The target was a bacterial DUF1905 domain-containing protein.

Target sequence: MNFLQIVVRGKVWRYPGKGGWFFVSLSETDSRALKDERRIDRTGYGYVPVTASLGSTVWSTTLFPSKDGPYLLAIKADVRTKERVSIGEEVIVECRVALSKREQDIP

Starting minibinder sequence: DDYDLLDDLGKAVAKDLLKLLKDIEENAKNEKYVRYYFKKAITLARFMRDGMSDDEKKQKKVLDNLMKRLKKKFDRVMKKLHQ

In silico complex, binder last:
């Protein structure tokens, strides 16, 4: 299996604004490693698809990039409900990032 | 076109989706590039919509409309490529 595993530990925080986004921030070290990884088939312009696992729930999502900041892992509403996660609560989320066999994904 | 209904995060994603739509248009003669850009755009839009609160009907509608535009453009380009 060719994937990168990242363990995201941190407090759940709400992104300011009206979108109802709830994030856990990746570490600076893990964020730098992801930015340097050339075998990731990114979505958009730098978004990193992941399979995330929190408690008993597994879901597909994307890591949101930040310029000069960490990647942000969104924890969607149904996952928060199932796992009874609230704002400010520390969570541990296991993330798997698929790695391609090739470093060049541009057509 | 209710782009102003999105918060700052939603606006950033929508801007990327619109740029990907333009990439499809600019590469409309190359089926591999069209499929590549469409897949990247629709996947991002789906993750963005799924991450929003269920209460954000207006913002989800903006993204749904963007996804409809992406699909329509993709279909038109693919139809023209297969003529």
């Amino acid at each position: 299996m060719n994937f990168l595993q990242i363990v995201v530990r941190g407090k759940v925080w709400r992104y300011p604004g009206k979108g109802g986004w709830f994030f856990v921030s990746l570490s600076e070290t893990d964020s730098r490693a992801l930015k340097d990884e050339r075998r990731i088939d990114r979505t958009g312009y730098g978004y990193v698809p992941v399979t995330a696992s929190l408690g008993s729930t597994v879901w597909s999502t994307t890591l949101f990039p930040s310029k000069d900041g960490p990647y942000l892992l969104a924890i969607k509403a149904d996952v928060r409900t199932k796992e009874r996660v609230s704002i400010g609560e520390e969570v541990i989320v296991e993330c798997r990032v698929a790695l391609s066999k090739r470093e060049q994904d541009i057509p | 076109d209710d782009y102003d209904l999105l918060d700052d995060l939603g606006k950033a994603v929508a801007k990327d989706l619109l740029k990907l739509l333009k990439d499809i248009e600019e590469n409309a003669k190359n089926e591999k590039y069209v499929r590549y850009y469409f897949k990247k755009a629709i996947t991002l839009a789906r993750f963005m919509r799924d991450g929003m609160s269920d209460d954000e009907k207006k913002q989800k509608k903006v993204l749904d409309n963007l996804m409809k535009r992406l699909k329509k453009k993709f279909d038109r380009v693919m139809k023209k490529l297969h003529q």

All structures and binding effects here were computed, and would need experiments to confirm them.

The first candidate put tyrosine in place of the binder's Leu9, a first-helix residue that rested against the target's aromatic Tyr15, Trp21, Phe23 and Phe64. Predicted binding was diminished by the edit, so leucine stayed. Tyrosine reached the same rings, but the binder's Met48 lost touch with Phe64, among other shifts. A larger side chain with a polar tip probably fitted this hydrophobic patch less well.

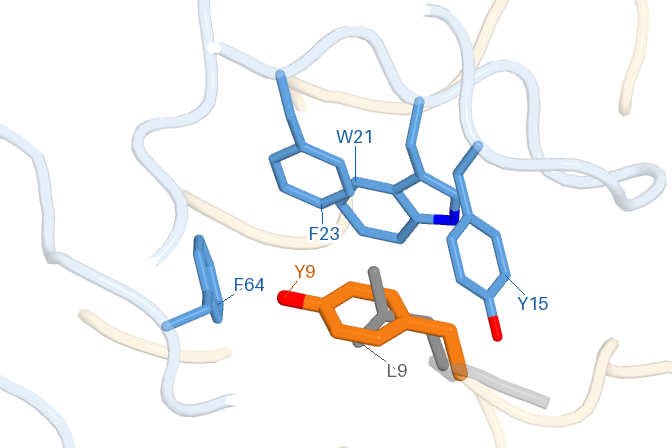
Tyrosine in place of Leu9, with the old side chain gray, the new one orange, and target Tyr15, Trp21, Phe23 and Phe64 blue. These views use one predicted model apiece and draw its polar contacts as dashes; the discussion ignores those that don't recur across predictions.

Next came valine in place of Asp16 together with lysine in place of Gly51. Asp16, in the first helix, lay against target Tyr45 and hydrogen-bonded to Tyr47, while Gly51, in the second, grazed target Gly20, Trp21 and Lys76. Relative to the best design so far, the pair was predicted to be severely detrimental to binding, and was dropped. No reliable bound arrangement emerged. The new lysine may have been crowded, or repelled by Lys76, but the two edits' effects could not be separated.

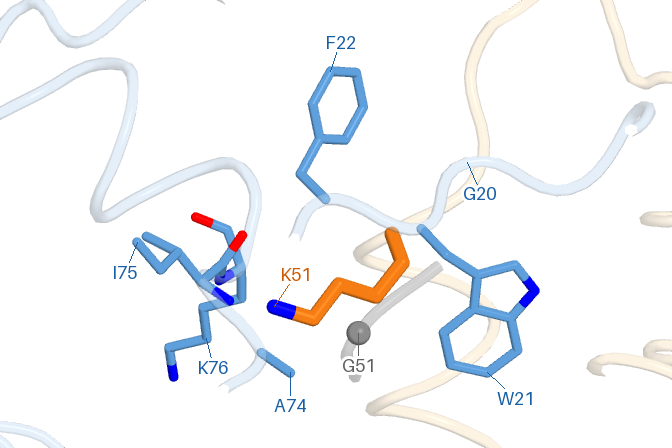
Lysine in place of Gly51, near target Gly20, Trp21 and Lys76.

In the loop after the binder's second helix, Met52 touched target Trp21 and Ser53 touched target Gly20. The model suggested that valine in place of Met52, with leucine in place of Ser53, left affinity about where it was, and neither was kept. Valine found no lasting partner, and leucine only brushed Gly20. Gains elsewhere, including a hydrogen bond from binder Tyr36 to target Asp41, may have offset the lost packing.

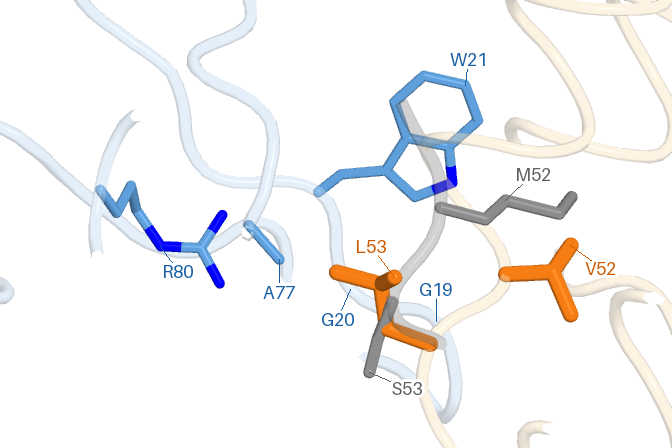
Valine in place of Met52 and leucine in place of Ser53, with target Gly19, Gly20 and Trp21.

Then leucine in place of Asp7 was examined alongside valine in place of Tyr36. Asp7, in the binder's opening loop, hydrogen-bonded to the backbone of target Gly19, and Tyr36, in the second helix, lightly touched target Asp41 and Ile106. Computed binding was diminished, and the pair was set aside. Leu7 made a backbone hydrogen bond to target Tyr15 instead, while Val36 had no consistent contact. Losing either polar side chain could have been responsible.

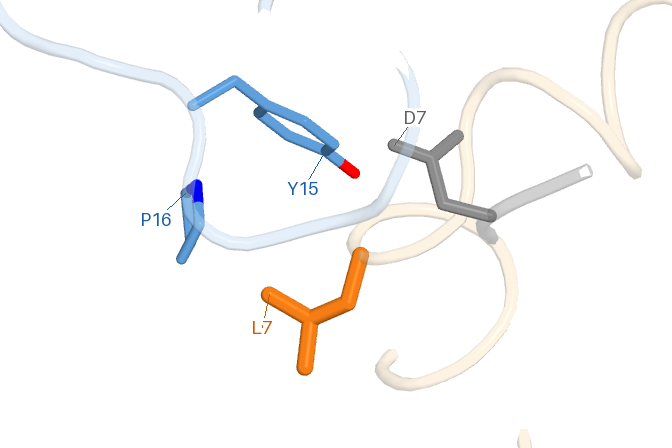
Leucine in place of Asp7 near target Tyr15 and Pro16, with the old binder laid onto the new pose.

Another candidate had aspartate in place of Ser53, the loop residue resting on target Gly20. It was predicted to be detrimental to binding, so serine remained. Yet the aspartate lay against target Gly20, Phe22 and Ala77, hydrogen-bonded to the Ala77 backbone and formed a salt bridge with Arg80. These contacts did not explain the result, though stripping water from a charge can cost as much as its new partners repay, or more.

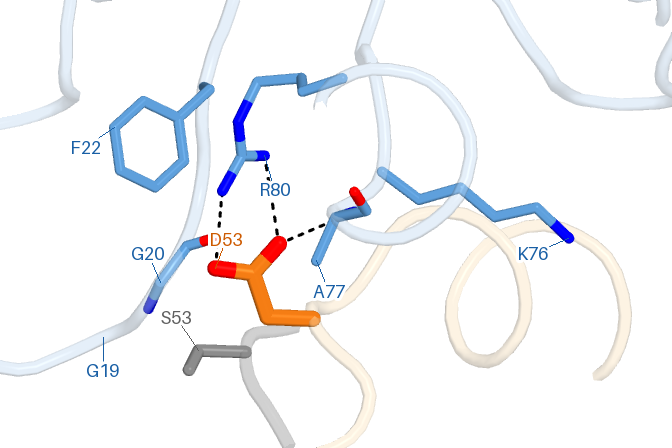
Aspartate in place of Ser53, with target Gly20, Phe22, Ala77 and Arg80.

Lysine in place of Leu9 changed the residue facing the target's aromatic patch. The model suggested that this left affinity lower than before, and the edit was discarded. Lysine still met target Tyr15, Trp21, Phe23 and Phe64. Its hydrocarbon stem could presumably imitate leucine, while its charged end was costly to shield from water.

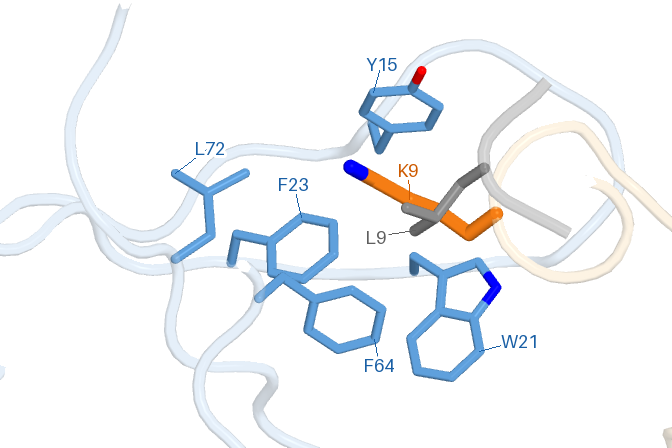
Lysine in place of Leu9, among target Tyr15, Trp21, Phe23, Phe64 and Leu72.

The opposite charge was examined against those same rings, with glutamate in place of Leu9. Predicted binding was greatly diminished, and leucine again stayed. The binder could no longer be placed on the target with confidence. A carboxylate is strongly hydrated and poorly matched to electron-rich ring faces, which may explain why it fared worse than lysine.

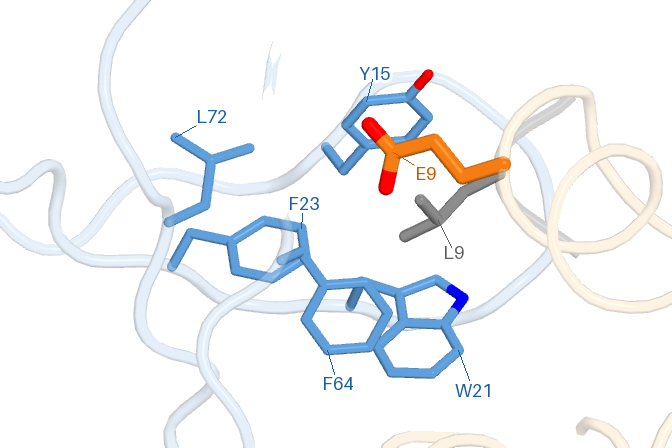
Glutamate in place of Leu9, laid onto the earlier design's pose beside target Tyr15, Trp21, Phe23 and Phe64.

Farther along the first helix, the binder's Leu20 leaned on target Tyr45. Tryptophan in place of Leu20 was predicted to be roughly neutral for binding, and was not adopted. The larger ring reached target Thr43 as well as Tyr45, but binder Lys40 lost its hydrogen bond to the backbone of target Arg42. Gains and losses across the interface seemed to cancel.

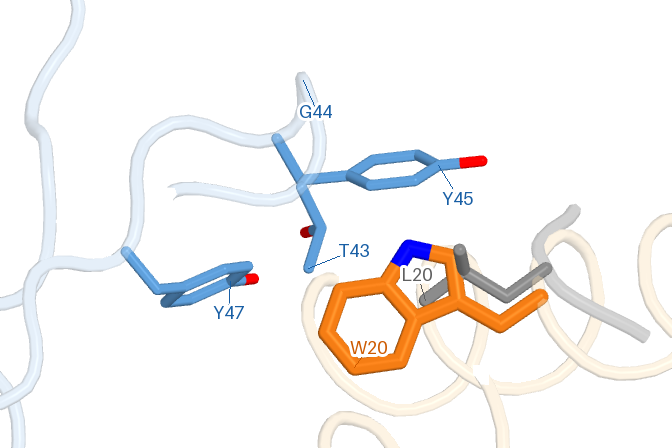
Tryptophan in place of Leu20, with target Thr43, Gly44, Tyr45 and Tyr47.

One helical turn away, the binder's Asp23 hydrogen-bonded to the same target Tyr45. The model suggested that glutamate in place of Asp23 left affinity lower than before, so aspartate was retained. Glutamate made only glancing contact with the tyrosine, and the hydrogen bond was gone. The charge had not changed, so the extra methylene probably carried the carboxylate out of position.

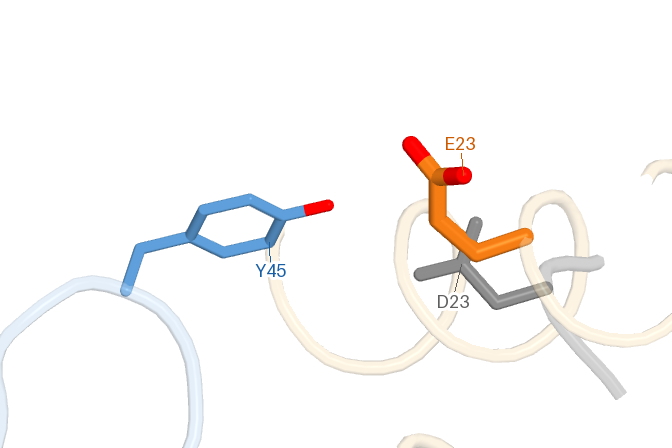
Glutamate in place of Asp23, beside target Tyr45.

Tyrosine in place of Leu20 was then examined with serine in place of Gly51. The leucine had rested on target Tyr45, and the glycine had skimmed target Gly20, Trp21 and Lys76. Modelled binding was essentially unaffected, and neither edit went forward. Tyr20 kept the contact with Tyr45, while Ser51 settled against Trp21. Both seemed to be accommodated without a net benefit.

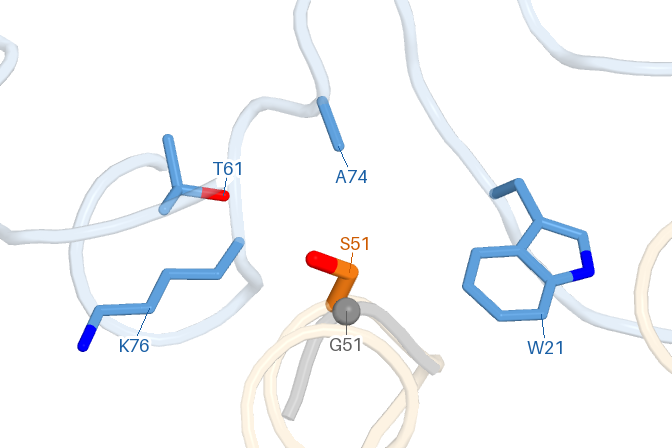
Serine in place of Gly51, with target Trp21, Thr61, Ala74 and Lys76.

The following candidate combined serine in place of Leu9, at the aromatic patch, with valine in place of Gly51, at the edge of target Trp21. Relative to the best design so far, this was predicted to be highly detrimental to binding, and it was dropped. The calculation gave no dependable complex. Serine may have left the rings uncovered, valine may have crowded the space beside them, or both.

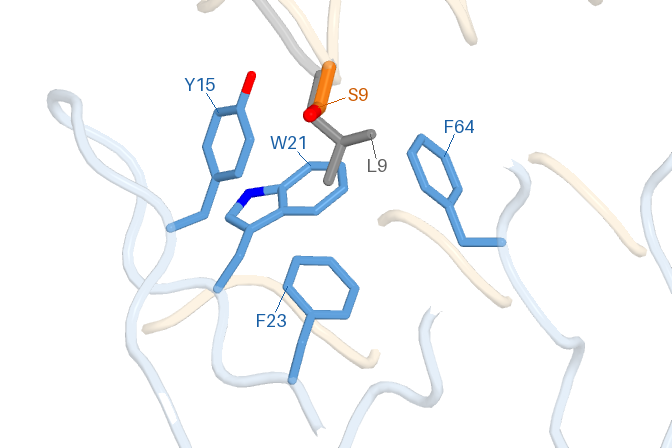
Serine in place of Leu9, facing target Tyr15, Trp21, Phe23 and Phe64.

In the second helix, the binder's Leu44 sat against target Gly44 and Tyr47. The model suggested that phenylalanine in place of Leu44 left affinity lower, so the starting sequence remained the best design so far. The ring kept Tyr47 but touched target Thr43 instead of Gly44. Perhaps it was too broad and rigid to nestle against this target loop as leucine had.

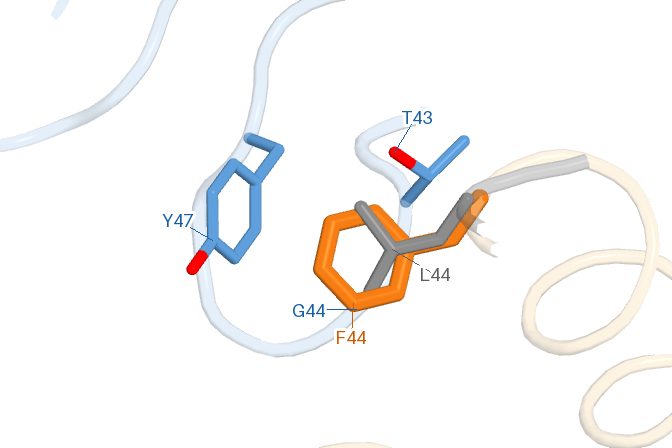
Phenylalanine in place of Leu44, with target Thr43, Gly44 and Tyr47.

A turn along that helix, threonine in place of Met48 was examined, where methionine had touched target Trp21 and Phe64. Predicted binding was greatly enhanced, and this became the best design so far. Threonine kept both partners. Elsewhere, binder Val13 reached target Phe64, binder Asp16 added packing against target Tyr47, and binder Tyr36 hydrogen-bonded to target Asp41. The shorter side chain may have let the helices seat better, although those same contacts had appeared in candidates that gained nothing, so they could not fully explain the effect.

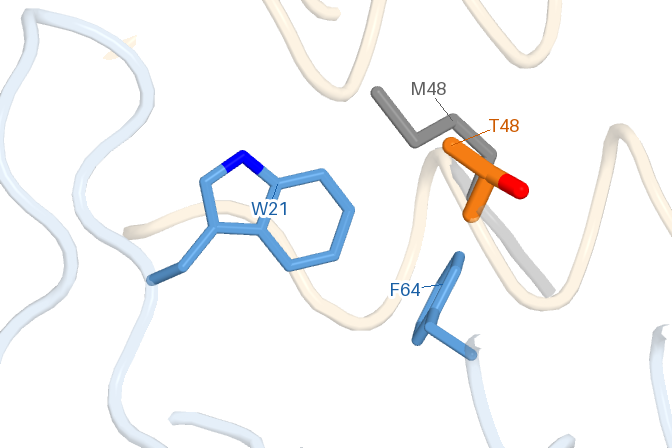
Threonine in place of Met48, beside target Trp21 and Phe64.

With Thr48 carried forward, the next edit was serine in place of Ala12, a first-helix residue just within reach of target Tyr47. It was predicted to be about neutral for binding, and alanine stayed. Serine's contact with Tyr47 was equally faint, suggesting that the added hydroxyl found little to do.

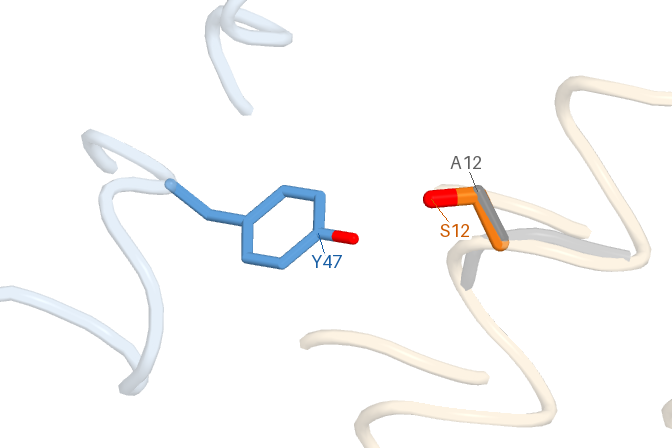
Serine in place of Ala12, near target Tyr47.

Then came isoleucine in place of Leu9, which still lay against target Tyr15, Trp21, Phe23 and Phe64. The model suggested that this left affinity higher than before, and Ile9 joined Thr48 in the best design so far. Its aromatic partners were unchanged, while binder Lys40 lost contact with target Thr43. Isoleucine has leucine's size and greasy character but branches nearer the backbone, so a closer match in shape was a plausible reason.

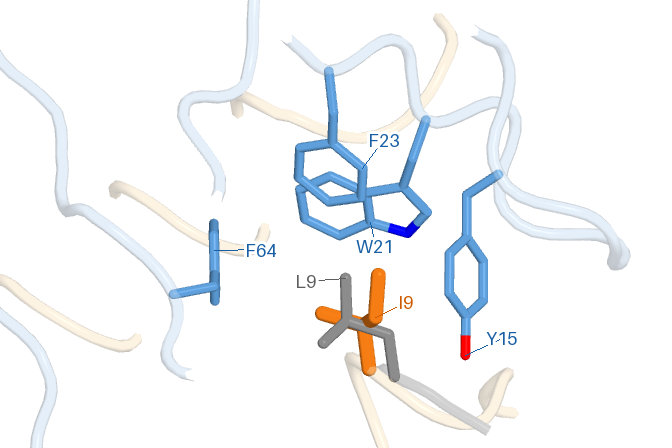
Isoleucine in place of Leu9, among target Tyr15, Trp21, Phe23 and Phe64.

Aspartate in place of Ser53 was examined again in this new setting, where serine touched target Gly20 and shared a backbone hydrogen bond with Gly19. Computed binding was largely unaffected, and serine was kept. Aspartate moved the backbone bond to Gly20 and again formed a salt bridge with target Arg80. In neither setting did that charge pair bring a predicted gain, possibly because of the cost of displacing water.

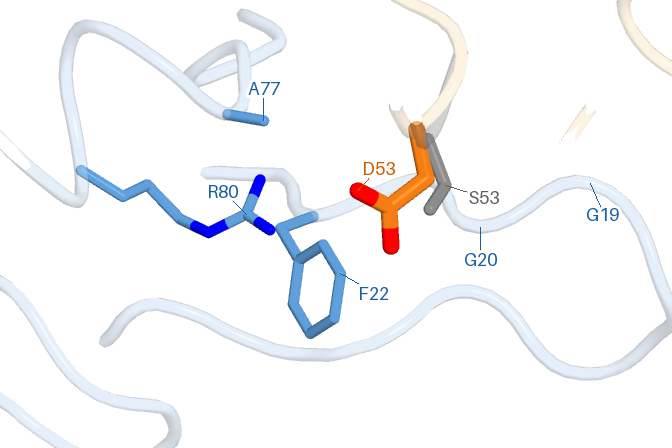
Aspartate in place of Ser53, with target Gly19, Gly20 and Arg80.

Another candidate paired valine in place of Asp16 with leucine in place of Gln59. Asp16 lay against target Tyr45 and Tyr47, hydrogen-bonding to the latter, and Gln59, in the third helix, hydrogen-bonded to the backbone of target Lys18. The pair was predicted to be beneficial for binding, and both entered the best design so far. Val16 rested on the tyrosines and Leu59 on Lys18. Binder Tyr36 and Lys40 gained contact with target Thr43, while binder Asp7 lost its bond to target Gly19. Nonpolar packing apparently outweighed the lost hydrogen bonds, though neither edit could be credited alone. Val16 had earlier fared badly alongside Lys51, which now cast suspicion on that lysine, although the rest of the binder had changed too.

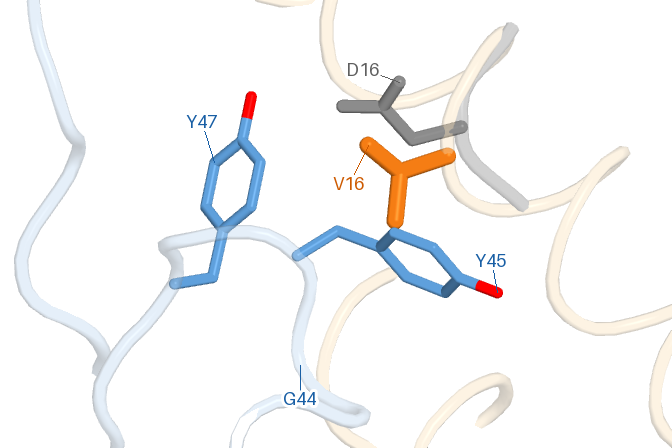
Valine in place of Asp16, with target Gly44, Tyr45 and Tyr47.

Leucine in place of Ile9 then restored the original residue where isoleucine met the aromatic patch. The model suggested that this left affinity lower than before, so isoleucine stayed. Leucine touched the same rings, but the opening loop's contacts shifted: binder Leu5 lost its backbone hydrogen bond to target Lys18, and binder Asp7 traded packing on target Lys18 and Gly19 for a bond to the Gly19 backbone. Isoleucine had now been preferred in two settings, supporting the idea that the position of the branch mattered.

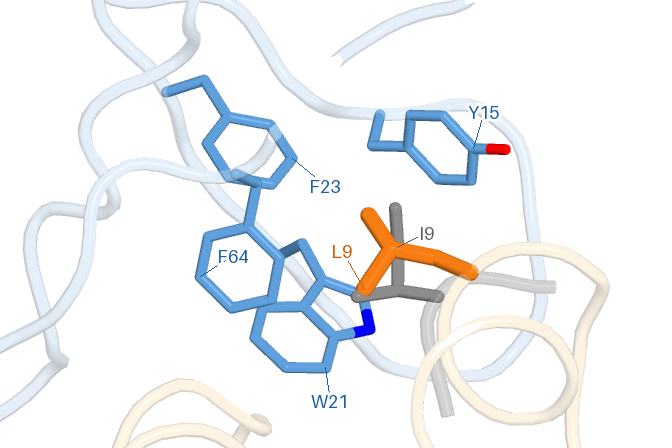
Leucine in place of Ile9, among target Tyr15, Trp21, Phe23 and Phe64.

The best design overall carried Ile9, Val16, Thr48 and Leu59. It was predicted to bind far better than the starting design, through a confidently modelled interface.

Its sequence was: DDYDLLDDIGKAVAKVLLKLLKDIEENAKNEKYVRYYFKKAITLARFTRDGMSDDEKKLKKVLDNLMKRLKKKFDRVMKKLHQ

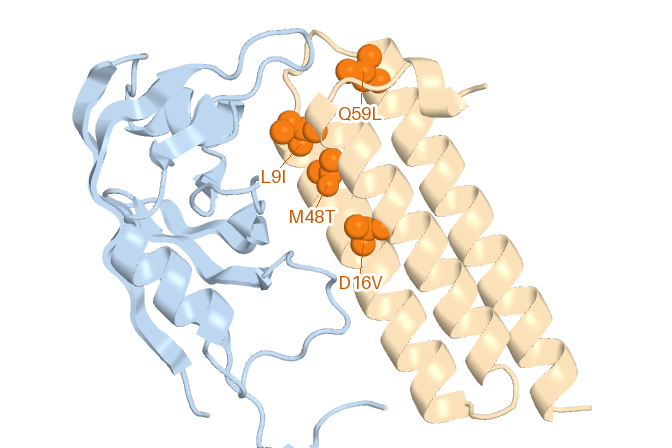
The whole final complex, with the target pale blue, the binder pale orange and the side chains that differ from the start as orange spheres.

So what did this target want from a binder? The predictions favored compact, uncharged side chains against its aromatic patch of Tyr15, Trp21, Phe23 and Phe64. Isoleucine was the best residue tried at binder position 9, and threonine at position 48, beside Trp21, gave the largest gain.

Around the target's Tyr45 and Tyr47, they favored aliphatic packing from binder Val13, Val16, Leu20 and Leu44, with the short Asp23 supplying a hydrogen bond. Position 20 also tolerated aromatic rings. Val16 was favored only as tested, together with Leu59 against target Lys18. The modelled interface also included binder Phe47 across target Ser60 to Thr62, and binder Tyr36 and Lys40 making polar contacts with target Asp41, though none of these was edited alone.

The predictions argued against a charge or a tyrosine at binder position 9, phenylalanine at 44 and glutamate at 23, and less certainly against valine or lysine at 51. They gave no reward for a salt bridge from position 53 to target Arg80. On the whole, they favored a better fit at existing contacts over larger side chains or added charges.